The target is a DUF503 domain-containing protein from Bacillota, possibly just one domain of it: MFAGICRLGLILPEGNSLKEKRNIVKSIIERLRHRFNISIAEVERHDALRRAGIGFAVVSNEKSHLEKLIHSVVNHIELDGRVEIEFIEQEIL

The starting binder is a 92-residue miniprotein: MSKELFLRIFEEVMDRLEDEMEDDSDDSAYDRIIDVADEVLSGSPDLDEEDFRELIRAFRKAMKFVEDIEDDEEAVEKFREALKELAEEIFQ

Predicted starting complex, target first:
Amino acid sequence: MFAGICRLGLILPEGNSLKEKRNIVKSIIERLRHRFNISIAEVERHDALRRAGIGFAVVSNEKSHLEKLIHSVVNHIELDGRVEIEFIEQEIL
Amino acid sequence: MSKELFLRIFEEVMDRLEDEMEDDSDDSAYDRIIDVADEVLSGSPDLDEEDFRELIRAFRKAMKFVEDIEDDEEAVEKFREALKELAEEIFQ
Repeated sequence: MFAGICRLGLILPEGNSLKEKRNIVKSIIERLRHRFNISIAEVERHDALRRAGIGFAVVSNEKSHLEKLIHSVVNHIELDGRVEIEFIEQEIL
Repeated sequence: MSKELFLRIFEEVMDRLEDEMEDDSDDSAYDRIIDVADEVLSGSPDLDEEDFRELIRAFRKAMKFVEDIEDDEEAVEKFREALKELAEEIFQ
């Protein structure tokens, strides 16, 4: 059994209120949860810095499936013009 | 990336969006457009890495114009307009 763990740092452009920022991050998490079979949550909040940290995890009996799934999740986020990915940290256990 | 490849992907996304928006959904138009764009890009085996990245960048830019639009038809039309303008800028 393998587990994939991924942490994503997101930057939200200036011009959005803190309420709008929270709604954007929430929308991203809900969309990813529905589209992918993953456990996902916001794991860091940096409201004053317009940054958010998202963490997700997935299990599989094949490492290659985890790598493809993580790549697919990242590509899906990259289509969202409301955020920019600052960093991606991943580990397969 | 060739203009012909861009227009082919663009038309496939727009065709699927027309079908997608015929269904009732609790998802926003913004989310549904992202999902369709991702499905088309991920399902296109003839894209090399550079073309894939360029298409993501273009679609990402177009998505910025639809984030505040609640009406499904208006959002899809705005997305189409944004991609057409981007194509004119890219392929002048």

The site on the target combines a helical stretch bearing S27, R31 and R35, a helix bearing N75, H76, E78 and L79, and the loop from D80 to V83, which leads into a strand at E84. The binder meets it with two helices. Helix 2 presents Y30, D31, I34, D35, D38 and E39, while helix 3 presents F52, R53, I56, F59, R60, K64 and E67.

Nothing here is measured in a lab: the structures and the outcomes alike are computed predictions. Each design makes one or two substitutions in the reference, meaning the best binder so far, and is compared with it.

## Design 1: positions 31 and 38

D31→S + D38→P is predicted to weaken binding greatly. In the reference, the binder's D31 hydrogen-bonds to target S27 and forms a salt bridge with R31, while its D38 pairs with target R35, hydrogen-bonds to H76 and touches L79. The new complex cannot be modelled reliably. Both substitutions remove a charge, and proline also tends to break helices, so either could be responsible. The starting binder remains the reference.

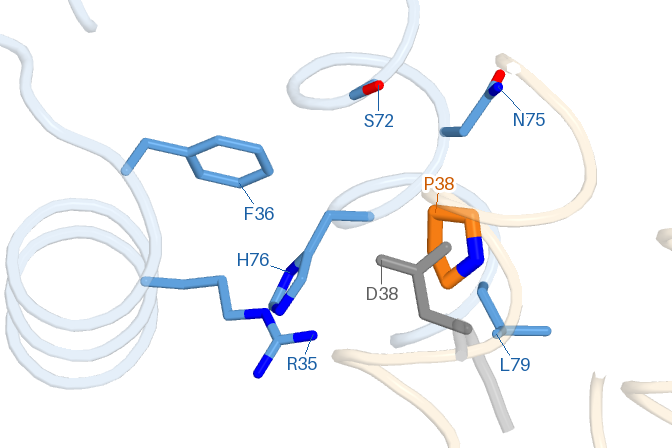
D38→P near target R35, H76 and L79, with the old side chain in gray, the new one in orange and the target's residues in blue. Throughout, dashed lines are the polar contacts of just the one model drawn; the text counts only contacts that most of the models share.

## Design 2: position 35

D35→L is predicted to strengthen binding. The aspartate on helix 2 hydrogen-bonds to target H76; leucine gives up that bond and lies against target R31 and R35. Arginine has a hydrocarbon stem beneath its charged tip, so it can accommodate a nonpolar neighbor. The gain might come from this packing or from removing an aspartate that is costly to shield from water. L35 is carried forward.

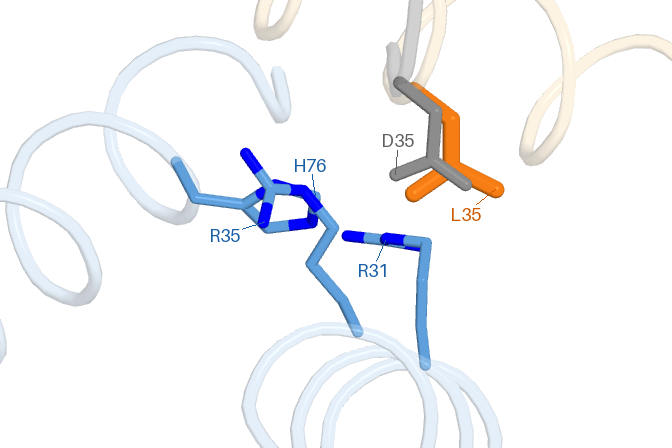
D35→L with target R31, R35 and H76.

## Design 3: position 31

On its own, D31→S is predicted to be very harmful. No trustworthy arrangement of the two proteins emerges. Serine can hydrogen-bond, but it is shorter than aspartate and uncharged, so it probably cannot maintain the links to target S27 and R31. This substitution could account for the loss in design 1, which leaves the proline's own effect unknown. The reference keeps D31.

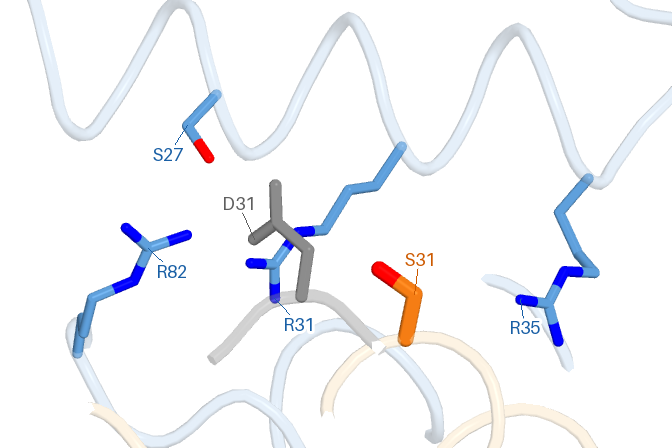
D31→S beside target S27 and R31.

## Design 4: positions 60 and 67

R60→K + E67→S, both on helix 3, is predicted to be helpful. Like the arginine, K60 hydrogen-bonds to the backbone of target E78, D80 and V83. It trades a contact with G81 for one with L79 and adds a salt bridge to target E84, as does the binder's unchanged K64. S67 rests against target R82 just as the glutamate does. The new charge pairs are a plausible explanation, but neither substitution is tested alone. Both enter the reference.

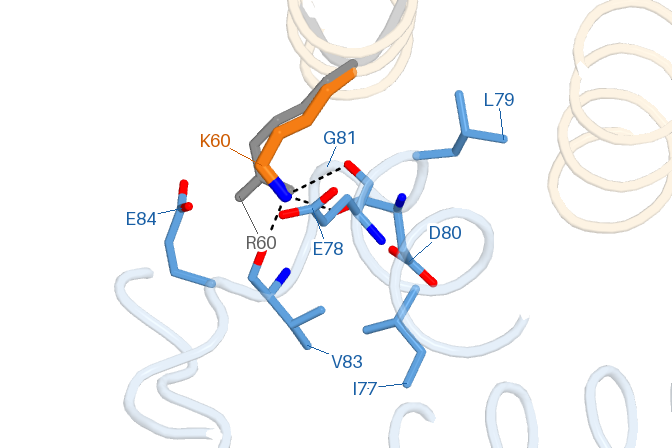
R60→K among target E78, L79, D80, V83 and E84.

## Design 5: position 53

R53→S is predicted to be harmless, with binding about level. The arginine on helix 3 hydrogen-bonds to target N75 and forms a salt bridge with E78, whereas serine makes no lasting contact. Polar pairs that stay exposed to water often add little, because water is an equally good partner, and that may be the case here. With nothing gained, R53 stays.

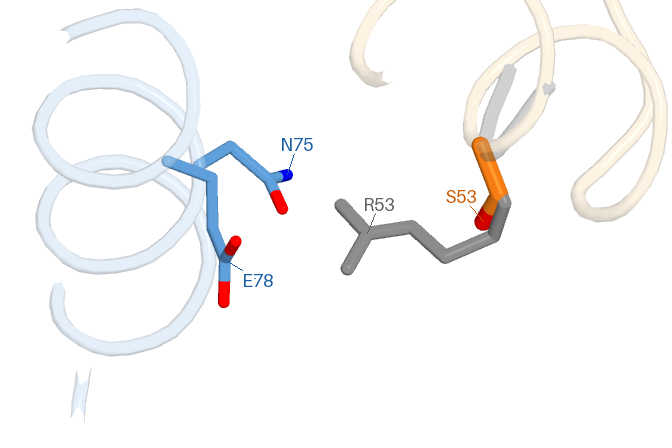
R53→S opposite target N75 and E78.

## Design 6: position 30

With Y30→A, binding is predicted to weaken sharply. The tyrosine on helix 2 lies against target D80 and R82 and hydrogen-bonds to both D80 and the backbone of G81. Alanine has neither ring nor hydroxyl, and the model no longer places the binder with confidence. Tyrosine appears to anchor this loop, though the result does not separate its packing from its hydrogen bonds. Y30 is retained.

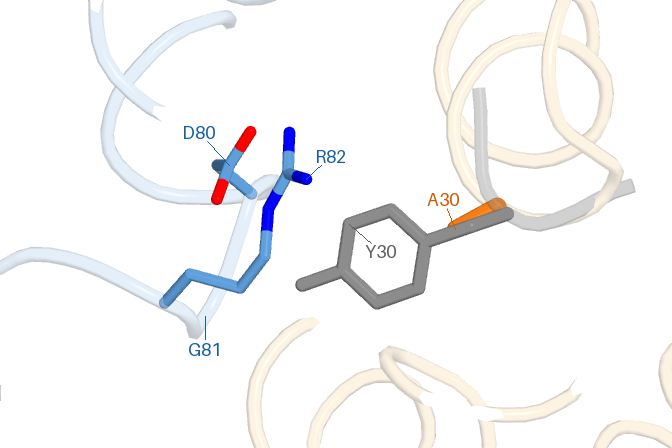
Y30→A at the target loop of D80, G81 and R82.

## Design 7: positions 38 and 59

D38→E + F59→W is predicted to do considerable harm. The longer E38 still touches target H76 and L79, but it loses the salt bridge to R35 and the hydrogen bond to H76, reaching instead to S72 and N75. On helix 3, W59 only grazes target L79, which the phenylalanine sits against.

Other binder residues shift too: D31 loses its bond to target S27, I56 leaves N75, and L35 exchanges R31 for H76. The larger side chains seem to disturb the fit, although their shares of the loss cannot be separated. Neither is kept.

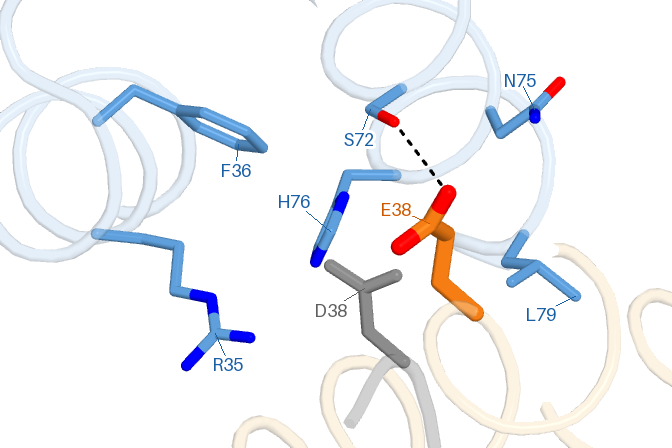
D38→E with target R35, S72, N75, H76 and L79.

## Design 8: positions 30 and 34

Y30→K + I34→L is predicted to weaken binding severely. In the reference, Y30 holds the target loop and I34 nestles among target R31, L79 and D80; the variant yields no dependable complex. Lysine might seem a match for target D80, but it lacks tyrosine's flat ring. Since losing the tyrosine is damaging enough in design 6, this pair says little about leucine at 34. The reference is unchanged.

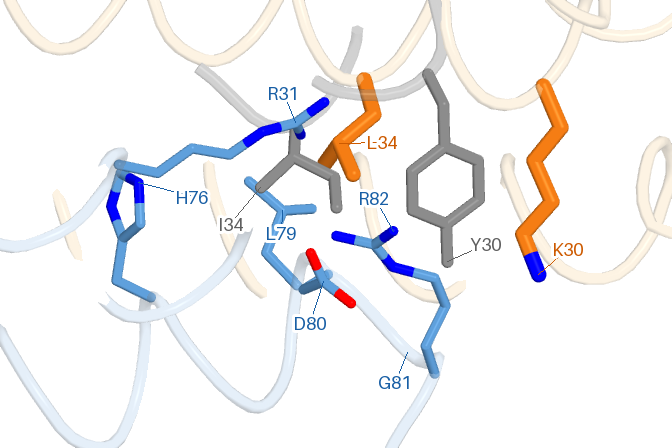
Y30→K + I34→L beside target R31, L79, D80, G81 and R82.

## Design 9: position 35

L35→K leaves predicted binding essentially unchanged. Leucine's contacts with target R31 and R35 disappear, and lysine forms no persistent ones in their place. This refines the reading of design 2: if lysine does as well without that packing, the earlier gain probably owes more to removing aspartate than to adding leucine. L35 remains in the reference.

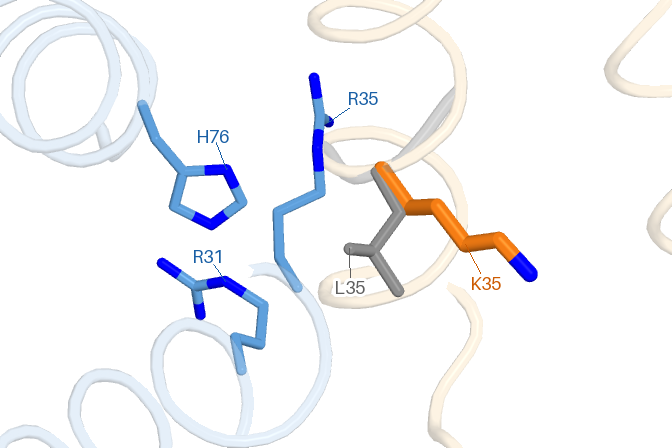
L35→K near target R31, R35 and H76.

## Design 10: position 31

A large loss of binding is predicted for D31→I. As with serine, the binder finds no well-defined position on the target. Isoleucine offers bulk but cannot hydrogen-bond through its side chain to target S27 or R31, and its branched shape may fit poorly between them. Nonpolar surface is apparently no replacement for the polar group here, and D31 stays.

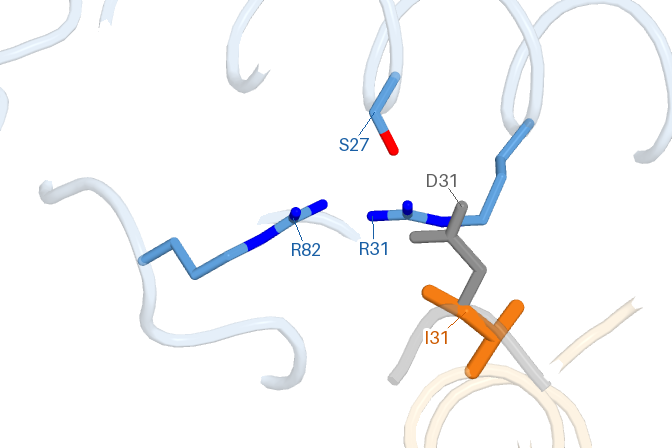
D31→I next to target S27 and R31.

## Design 11: position 37

A37→L is predicted to make no real difference. Alanine on helix 2 scarcely reaches target L79, and leucine makes proper contact with it. At the same time, the binder's D38 loses its own contact with L79. One contact seems simply to replace another around a residue that is already well covered. The reference keeps A37.

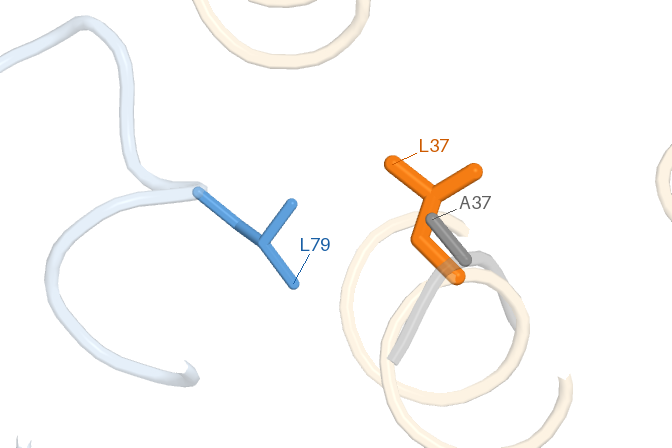
A37→L facing target L79.

## Design 12: positions 31 and 34

D31→N + I34→T is predicted to be harmful, though less so than the losses above. N31 keeps the hydrogen bond to target S27 and replaces the salt bridge to R31 with a hydrogen bond. The smaller, more polar T34 touches only R31, losing L79 and D80. Binder L41 now meets target L79, while K60 and K64 both lose their salt bridges to E84. Poorer packing at 34 is a likely cause, but this design alone cannot rule out the lost charge at 31. The pair is discarded.

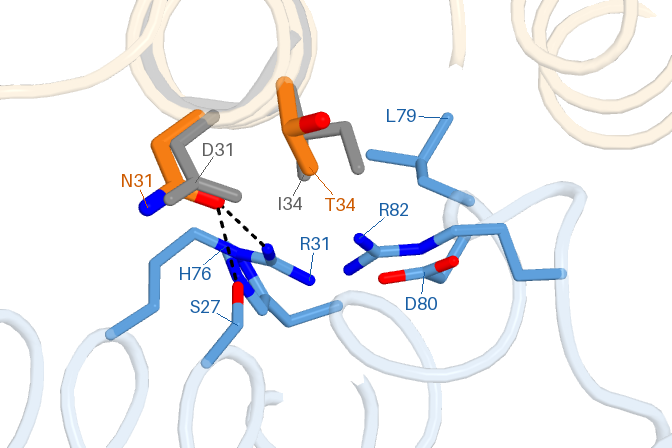
D31→N + I34→T with target S27, R31, L79 and D80.

## Design 13: position 53

R53→Q is predicted to be neutral. Glutamine preserves the hydrogen bond to target N75 but cannot form the salt bridge with E78. Arginine, glutamine and serine all fare alike here, suggesting that neither interaction contributes much. R53 stays in place.

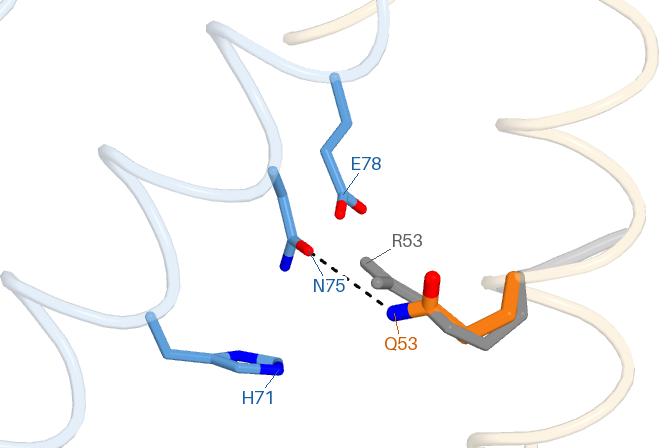
R53→Q by target N75 and E78.

## Design 14: position 34

I34→D is predicted to weaken binding drastically, and no convincing complex is modelled. Aspartate could in principle pair with target R31, but it would also put a negative charge beside the nonpolar L79 and the acidic D80. Together with the threonine result, this suggests that the spot needs hydrophobic filling. I34 is retained.

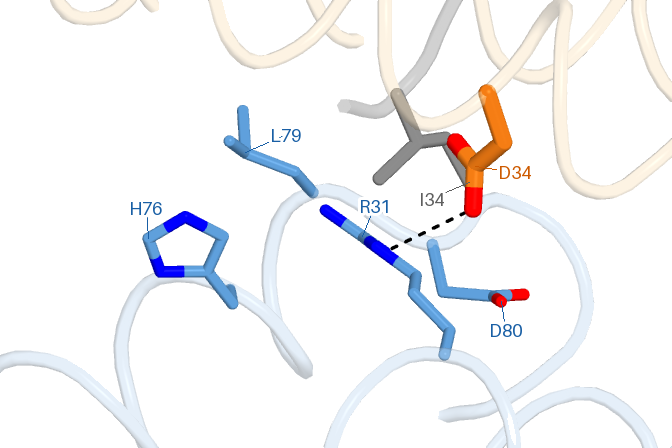
I34→D amid target R31, H76, L79 and D80.

## Design 15: position 31

By itself, D31→N is predicted to be harmless. Asparagine is close to aspartate in size and shape, and it hydrogen-bonds to target S27 and R31 while still lying against R31. Set beside serine and isoleucine, it suggests that hydrogen bonding at the right reach matters more than charge. It also points to I34→T as the main cause of the loss in design 12. The reference keeps D31.

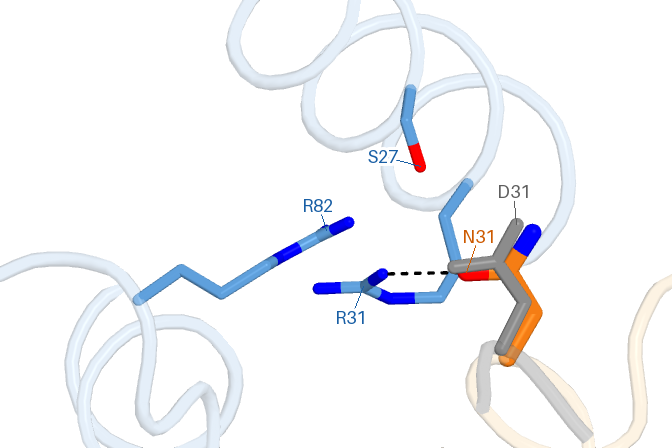
D31→N with target S27 and R31.

## Design 16: position 27

D27→F is predicted to strengthen binding. The aspartate sits in the binder loop just before helix 2 and has no stable contact with the target. Phenylalanine reaches target E30, R31 and H34, and the binder's L35 now also touches H34. Meanwhile K60 loses its backbone hydrogen bond to target E78, and K64 its salt bridge to E84. The ring's new packing against the target helix appears to outweigh those losses. F27 is carried forward.

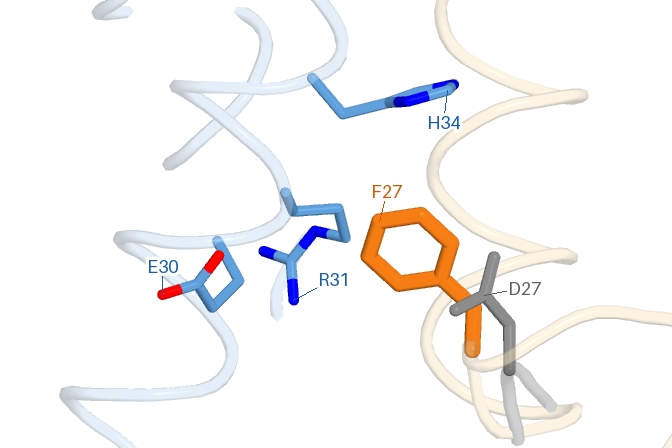
D27→F against target E30, R31 and H34.

## The resulting binder

Design 16 is the best overall. It carries D27→F + D35→L + R60→K + E67→S, has a confidently modelled interface, and is predicted to bind much more strongly than the starting binder.

Its sequence is: MSKELFLRIFEEVMDRLEDEMEDDSDFSAYDRIILVADEVLSGSPDLDEEDFRELIRAFKKAMKFVSDIEDDEEAVEKFREALKELAEEIFQ

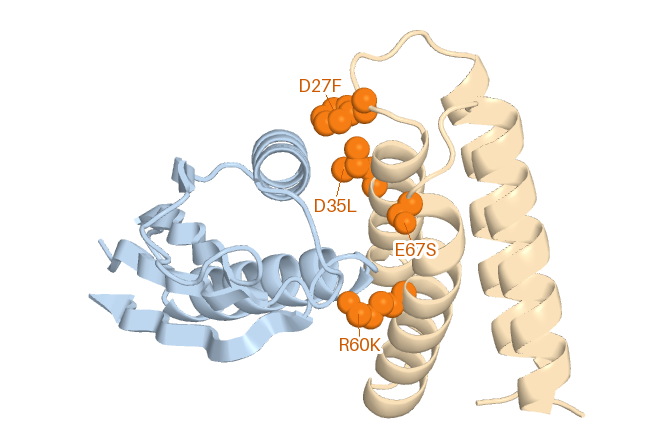
The whole final complex, with the target in pale blue, the binder in pale orange and the side chains that differ from the start as orange spheres.

## What this target wants

The predictions favor an interface built on binder positions 30, 31 and 34. Position 30 wants tyrosine against the target's D80–R82 loop. Position 31 wants aspartate or asparagine, able to hydrogen-bond to target S27 and engage R31. Position 34 wants a hydrophobic side chain such as isoleucine between target R31 and L79.

Around this core, they favor phenylalanine at 27 against target E30, R31 and H34, and leucine or lysine over aspartate at 35. K60, which binds the target backbone and E84, is favored together with S67. D38 and F59 are best left alone, on the evidence of paired substitutions only. Binder F52 and I56 also cover the target helix around N75 but are untested. Positions 37 and 53 tolerate the changes tried.

The predictions argue against removing the tyrosine at 30, placing serine or isoleucine at 31, making 34 polar or acidic, and enlarging 38 and 59 together.